The binder covers a patch on the S4 RNA-binding domain of tyrosine--tRNA ligase from Clostridium kluyveri, where leucine, isoleucine, valine and phenylalanine side chains from helices and loops lie among charged and polar residues.

Target sequence: CSVVELLVDIHILPSKSEARRLIKQNGLTINGEKVTDSELKVTKDHFKNGELLIRRGKKNYNRIIIK

Starting sequence of the 83-residue minibinder: SNLSPSQQAFGIGLRLAIAILESQHQRADPKTKRILDEFLRKAREIRDRGLFSERSARELEKLFSKHPIGRRAFKFFMNILLN

The predicted pose of the binder on its target:
């Protein structure tokens, strides 16, 4: 289960194709770190204080909150 | 929190599954919404009561198997629990 799959499933990204394009453009970060591998797996360590912070491009921020 | 590492993983995975179900619910047709409501009711009960056990995981697997969205949410749940 990849981060890309999750983001598509929760409608933060419209498709896996768009996600791959963003990754190629260095336009996707998770918890402040650029995503460089579209196969990056979701792990429990990605959730900081019950949150996963997503940035798309320069100004689009989303939080996945699991409280 | 006084949860064990395995209980913490269960809780994280369960809350992730709930988030997936809630997001899918927002865009689902009425028939699918009713199915997802059943899934969310059980998942929220387990979360709220702290019933982080193998029995609860088996109950979730059985219930979520009724719909592709549930099966996918369960796959994410297990991925977090096991990794």
């Amino acid at each position: 289960c990849s981060v890309v799959e999750l983001l598509v499933d929760i409608h933060i990204l419209p498709s896996k194709s768009e996600a791959r394009r963003l990754i190629k453009q260095n336009g996707l970060t998770i918890n402040g770190e650029k995503v460089t591998d579209s196969e990056l797996k979701v792990t429990k360590d990605h959730f900081k204080n019950g949150e996963l912070l997503i940035r798309r491009g320069k100004k689009n921020y989303n939080r996945i909150i699991i409280k | 929190s006084n949860l064990s590492p395995s209980q913490q993983a269960f809780g994280i995975g369960l809350r992730l599954a709930i988030a997936i179900l809630e997001s899918q619910h927002q865009r689902a047709d009425p028939k699918t919404k009713r199915i997802l409501d059943e899934f969310l009711r059980k998942a929220r009960e387990i979360r709220d009561r702290g019933l982080f056990s193998e029995r609860s995981a088996r109950e979730l697997e059985k219930l979520f198997s009724k719909h592709p969205i549930g099966r996918r949410a369960f796959k994410f749940f297990m991925n977090i629990l096991l990794n």

All structures and outcomes here are computed rather than measured, with each effect judged by comparing one predicted interface with another. Binder helix 1 lies across target L6, I10, F47 and I66, while helix 4 meets target C1, E5, L6, D9 and the stretch from V42 to K44. Each variant is compared with the parent sequence, the best design up to that point, and its mutations are kept only if it improves on that parent.

I20Y changes a helix 1 isoleucine that rests against target L6. Predicted binding is much weaker, and the binder has no reliable placement on the target. A tyrosine ring is probably too bulky for this hydrophobic contact.

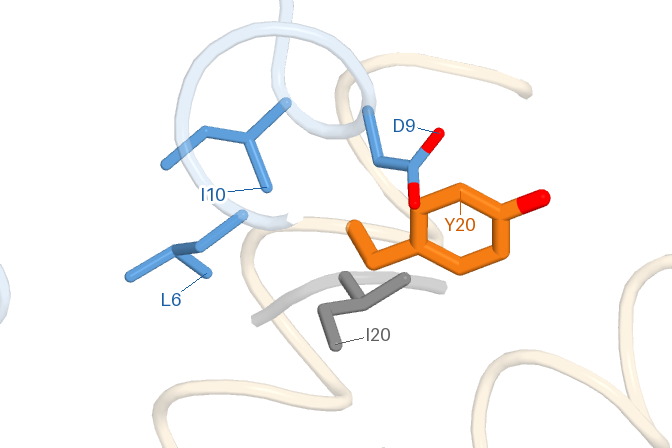
I20Y near target L6, D9 and I10, with the old side chain in gray, the new one in orange and target residues in blue. Here and below, any dashes link polar atoms that lie close in one sampled model; the text counts only contacts that most of the models share.

I12F replaces the helix 1 isoleucine that touches target F47 and I66. The mutation is predicted to be harmful. The complex is too uncertain to show new contacts, but since phenylalanine is also hydrophobic, size or shape is the likely difficulty.

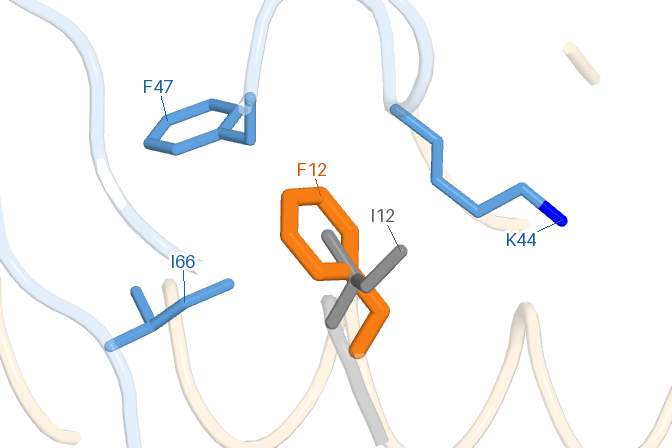
I12F beside target K44, F47 and I66.

I12V, R47P, F76I and N83M come together. Binder I12 touches target F47 and I66, and F76 in helix 4 lies against target C1, E5 and L6. Binder R47 in helix 2 and the terminal N83 only graze target K67 and K44, respectively. The modelled interaction gets far weaker, with no settled binding mode. Smaller interface side chains could leave gaps, and proline could disrupt helix 2.

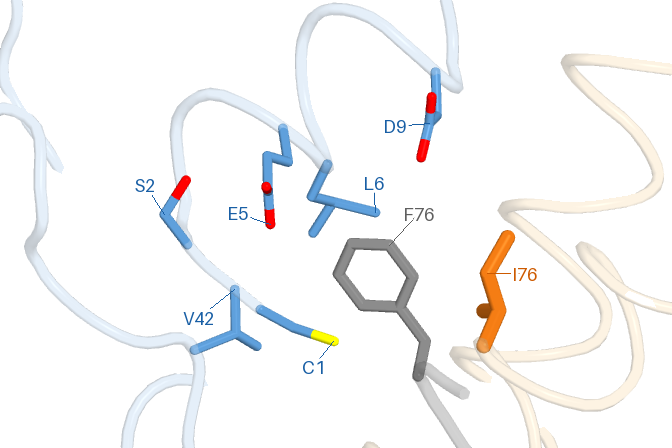
F76I overlaid on the parent's pose, near target C1, E5 and L6.

In the variant with L16I, F52R, L63V and L81I, only binder L16 has steady target partners beforehand, L6 and F47. The set is expected to hurt greatly, and no dependable complex emerges. Isoleucine's branch near the backbone may fit poorly in helix 1, or the other mutations may unsettle the binder's own fold.

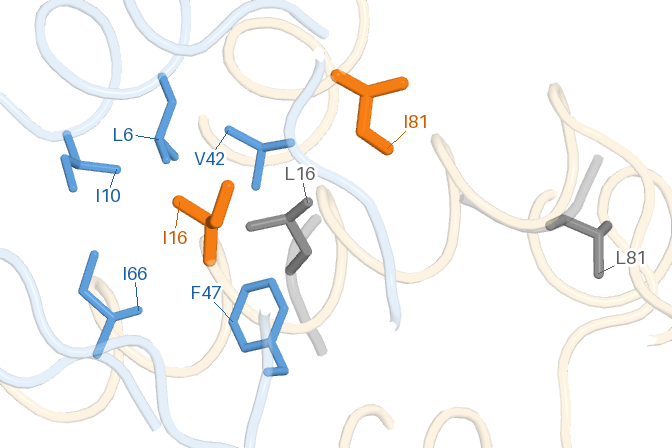
L16I and L81I with target L6, F47 and I66.

I12L puts an isomer in place of the isoleucine against target F47 and I66. Predicted affinity is higher, and this variant becomes the parent sequence. Binder L12 touches target K44 and F47. Elsewhere, binder F76 reaches target V42 and the S23 backbone hydrogen bonds to target H11, while R15 loses its hydrogen bond to target K67 and N79 its contact with target C1. Given the phenylalanine result, position 12 seems sensitive to shape as well as hydrophobicity.

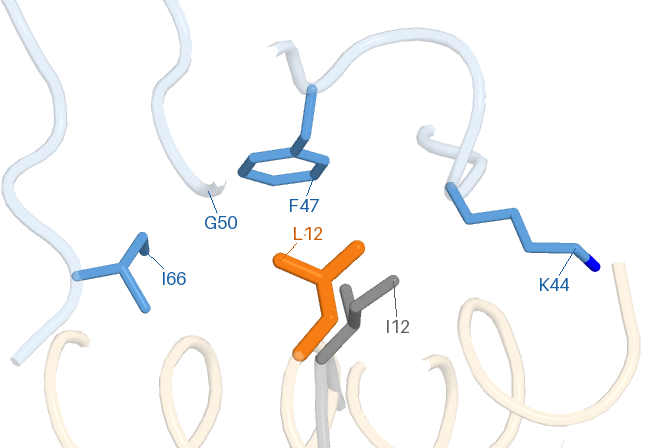
I12L among target K44, F47, G50 and I66.

R15L and N79A remove two polar side chains: R15 in helix 1 lies along target I66 and K67, and N79 in helix 4 hydrogen bonds to the backbone of target V42. The pair is predicted to be very harmful, leaving the binder's position unresolved. Alanine cannot make that side-chain hydrogen bond, although losing the long arginine may matter as much.

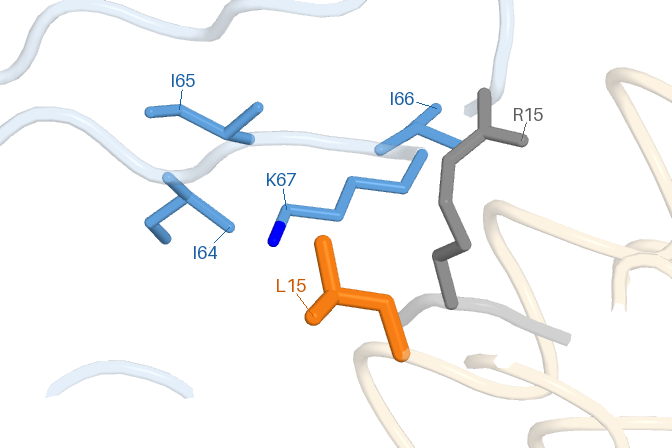
R15L next to target I64 through K67.

R15D, F76I, I80D and L82D affect both contact helices. Binder R15 touches target I66 and K67, F76 covers target C1, E5, L6 and V42, I80 sits on target V42 through K44, and L82 brushes target K44. Predicted affinity is far lower, with no credible docking. Burying a charge at position 80 is one plausible cost among several.

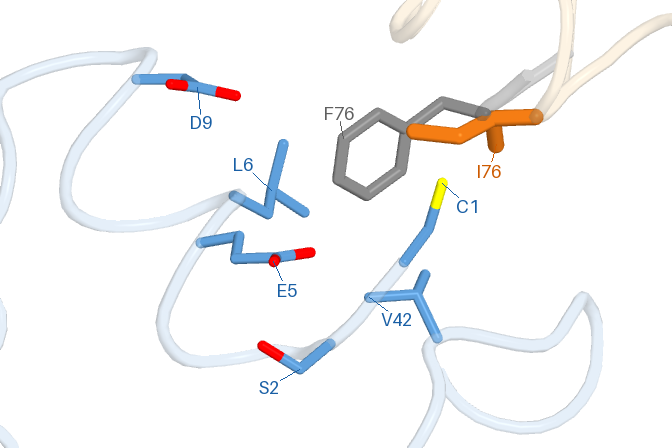
F76I superimposed on the parent's pose, with target C1, E5, L6 and V42.

Q24K and F76M alter the helix 1 glutamine that hydrogen bonds to the backbone of target D9, and the ring over target C1, E5, L6 and V42. The modelled interaction gets weaker. Binder K24 forms a salt bridge with D9, while M76 keeps only C1 and L6. Binder R15 regains its bond to target K67, and S23 loses its bond to target H11. The salt bridge apparently does not make up for the lost packing and hydrogen bonds.

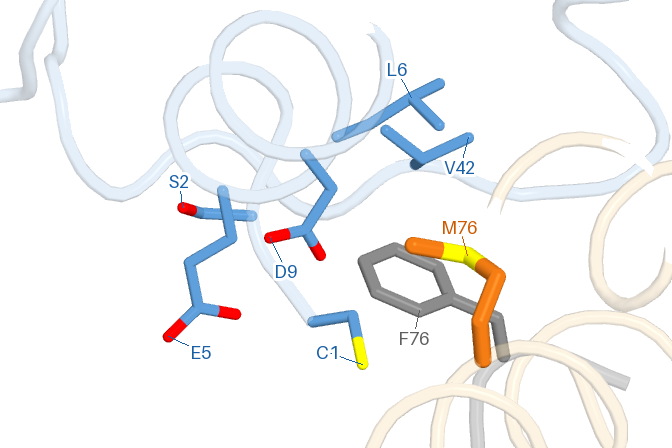
F76M facing target C1, E5, L6 and V42.

Q24K is also paired with K75M, replacing the glutamine bonded to target D9 and a helix 4 lysine against target C1. Predicted binding is weaker. Binder K24 again forms the salt bridge, M75 still touches C1, and S23 trades its backbone bond to target H11 for side-chain bonds to D9 and H11. Q24K is the common suspect in these two variants, though it is not tested alone.

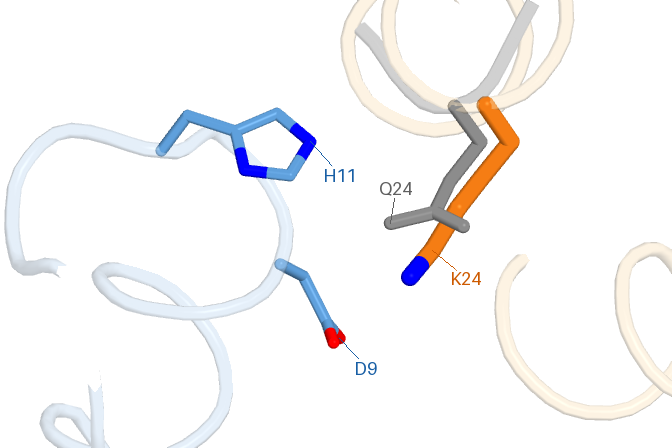
Q24K beside target D9 and H11.

K75M and I80Q change the helix 4 residues that contact target C1 and target V42 through K44, respectively. This is expected to hurt badly, and the binding geometry becomes uncertain. Because the preceding variant holds its place with M75, the polar glutamine at a hydrophobic contact is the likelier cause.

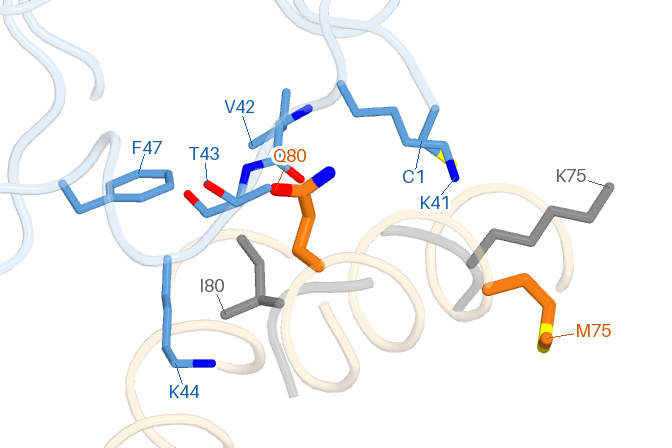
I80Q and K75M laid onto the parent's pose, near target C1, V42, T43 and K44.

R27Y, K75R, N79Q and I80V arrive as a set. Binder R27 in helix 1 touches and hydrogen bonds to target H11, K75 meets target C1, N79 bonds to the target V42 backbone, and I80 rests on target V42 through K44. The modelled interaction gets stronger, and all four enter the parent sequence. Binder Y27 and R75 stay against H11 and C1, Q79 bonds to the backbones of both C1 and V42 and touches target K41, and V80 adds target F47. In helix 1, L12 and R15 gain target G50, and L16 moves from F47 to I66. Glutamine's extra reach is an attractive explanation, but no single mutation can take the credit.

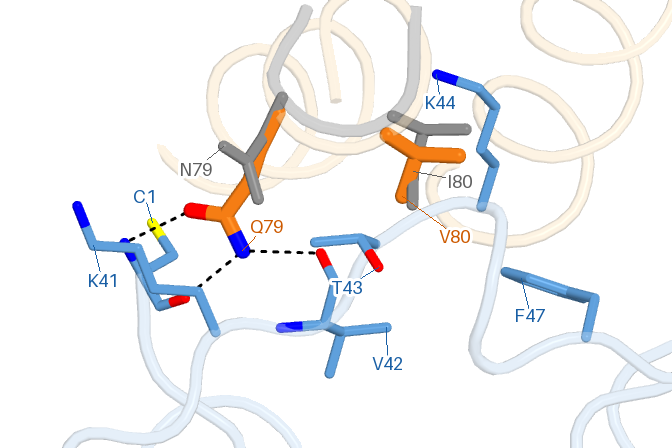
I80V and N79Q with target C1, K41, V42 and F47.

L12P, R15M, I20V and F76I replace binder residues whose target partners are F47 and G50 for L12, G50 and K67 for R15, L6 for I20, and C1, E5 and L6 for F76. Predicted binding is far weaker, and the model finds no convincing arrangement. Proline probably distorts helix 1, while the smaller side chains may leave target L6 poorly covered.

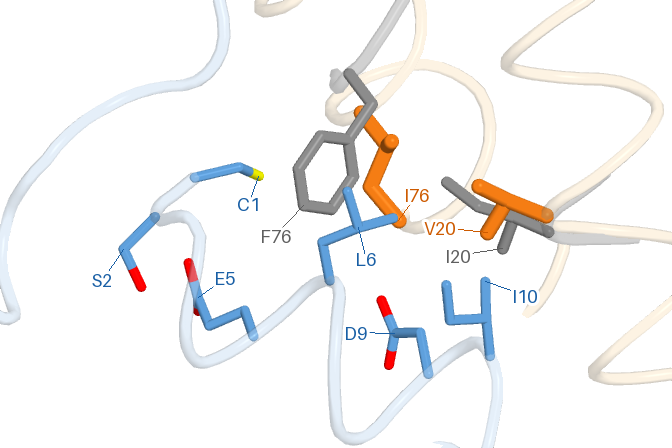
F76I and I20V overlaid on the parent's pose, around target E5, L6 and I10.

Q79Y and V80M change the glutamine bridging target C1 and V42, and the valine against target V42 through K44 and F47. Together they are predicted to be strongly harmful. New contacts cannot be read reliably, but tyrosine is unlikely to reproduce the amide's hydrogen bonds, and methionine may be too long.

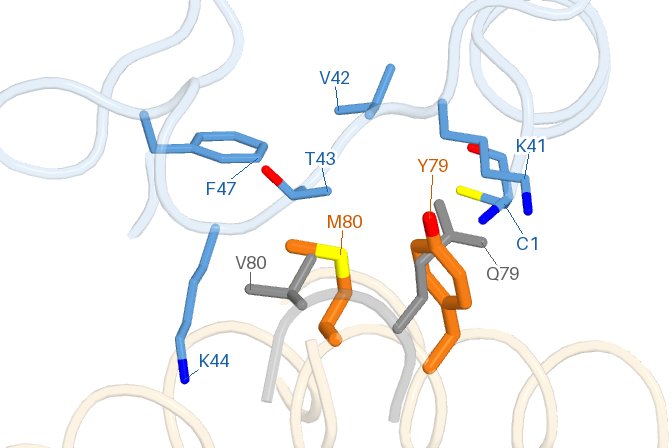
V80M and Q79Y near target C1, V42, K44 and F47.

R15M and S23M act on helix 1, where R15 bonds to the target G50 backbone and touches K67, and S23 sits against target I10 with a backbone bond to H11. Predicted affinity is much lower, and the complex is poorly defined. Methionine lacks arginine's hydrogen bond donors and may crowd the space that serine occupies.

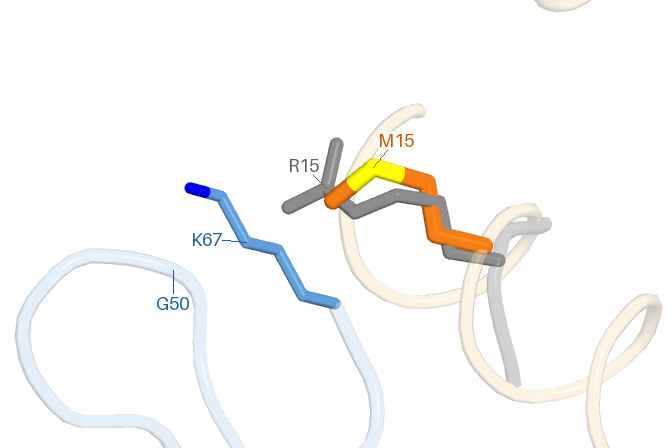
R15M placed on the parent's pose, beside target G50 and K67.

Y27Q and F76M remove the binder's rings against target H11 and against target C1, E5 and L6. The modelled interaction gets much weaker, with no trustworthy pose. F76M accompanies a milder loss when paired with Q24K, so losing both rings may compound the cost, although the parent sequences also differ.

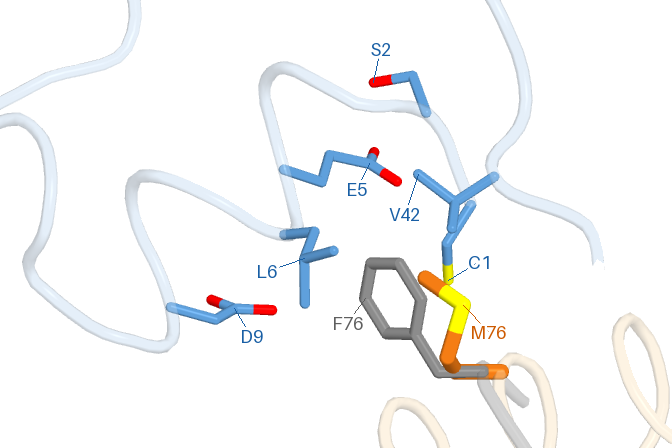
F76M with target C1, E5, L6 and D9.

Q24K, R72K, F76A and Q79W alter binder Q24's hydrogen bond and R72's salt bridge to target D9, F76's contact with target C1, E5 and L6, and Q79's bonds to target C1 and V42. The combination is expected to hurt severely, and the binder cannot be placed with confidence. Alanine likely leaves a cavity, while tryptophan brings bulk where an amide fits.

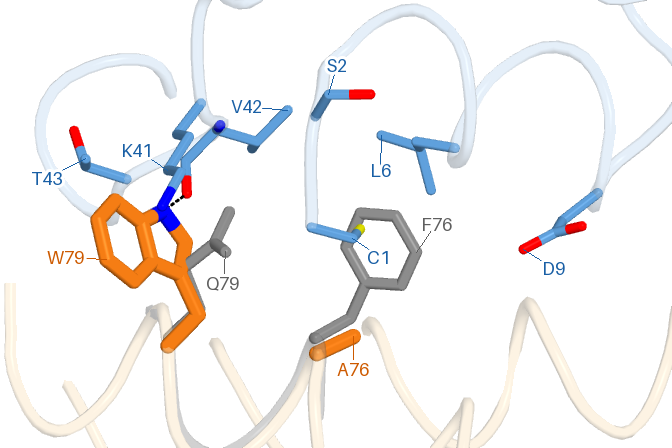
Q79W and F76A among target C1, L6, K41 and V42.

N83Y changes the binder's terminal residue, which touches target T43 and hydrogen bonds through its backbone to target K44. Predicted binding is much weaker, without a clear bound position. The contacts do not readily explain so large an effect, since tyrosine could in principle keep a backbone bond.

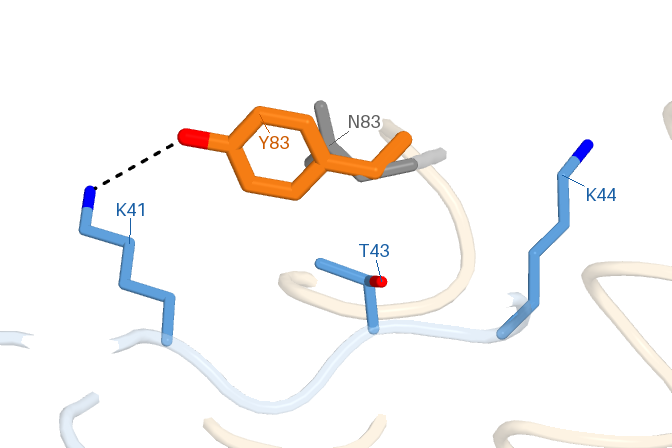
N83Y next to target K41, T43 and K44.

V80I and L81Y are neighbors in helix 4, where V80 touches target V42, T43, K44 and F47, and L81 has no consistent target partner. The pair is predicted to be helpful and joins the parent sequence. Binder I80 keeps the same partners, Y81 makes no steady contact, and S23 now bonds to target H11 through its side chain instead of its backbone. Isoleucine may fill the site better, or tyrosine may help indirectly; the contacts do not settle this.

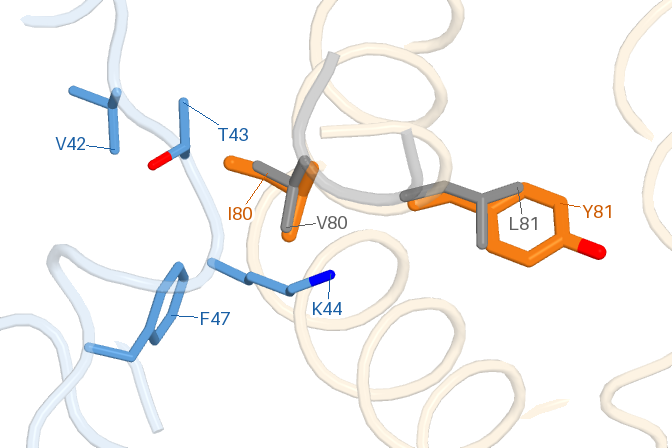
V80I and L81Y with target V42, T43, K44 and F47.

S23E and Q24E replace the serine hydrogen bonded to target I10 and H11 and the glutamine bonded to the target D9 backbone. Predicted affinity is far lower. Binder E23 still touches I10, but those hydrogen bonds are gone, E24 sits close to the negatively charged D9, and L16 loses target I66. Charge repulsion and the missing bonds probably both contribute.

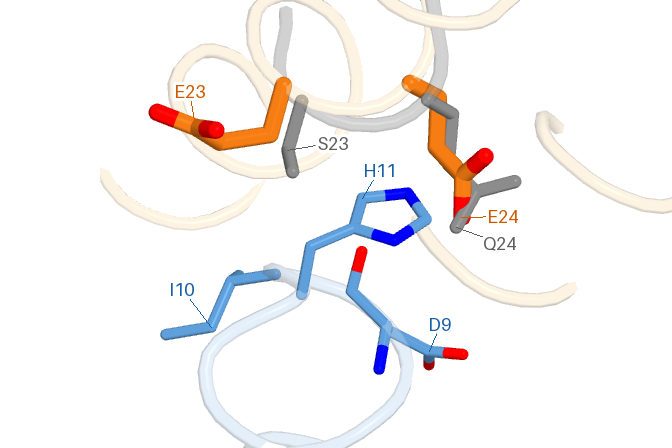
S23E and Q24E facing target D9, I10 and H11.

The best design overall is the V80I and L81Y variant, whose predicted binding is much stronger than that of the starting sequence, with a confidently modelled interface. It carries I12L, R27Y, K75R, N79Q and L81Y, and position 80 is back to isoleucine.

Final sequence: SNLSPSQQAFGLGLRLAIAILESQHQYADPKTKRILDEFLRKAREIRDRGLFSERSARELEKLFSKHPIGRRAFRFFMQIYLN

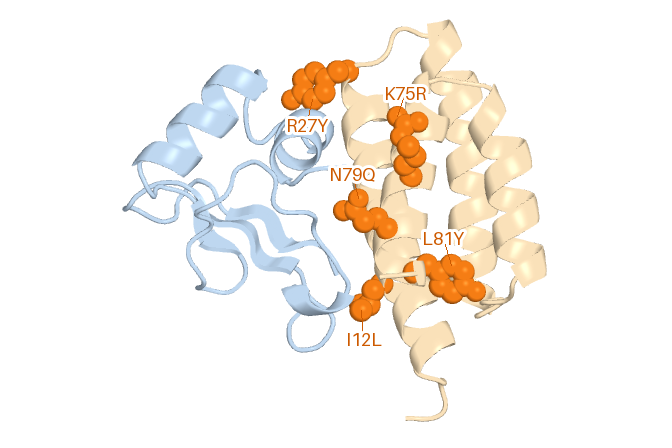
The whole final complex, with the target in pale blue, the binder in pale orange and side chains that differ from the start as orange spheres.

For this target, the predictions favor a closely fitted hydrophobic center: binder L12 against target F47, L16 and I20 against target L6, F76 over target C1, E5 and L6, and isoleucine or valine at 80 along target V42 through K44. Single mutations support leucine at 12, isoleucine over tyrosine at 20 and asparagine over tyrosine at 83; the other preferences are inferred from combined changes.

Around that center, they favor polar side chains that reach the target's backbone: binder R15 to target G50, a small S23 to I10, a neutral Q24 to D9, and Q79 to C1 and V42. Binder R72 pairs with the charge of target D9, while Y27 and R75 cover target H11 and C1. The predictions disfavor aromatic rings at binder positions 12, 20, 79 and 83, loss of the ring at 76, polar or long side chains at 80, charge at 24, larger residues at 23, replacement of R15, and proline within the helices.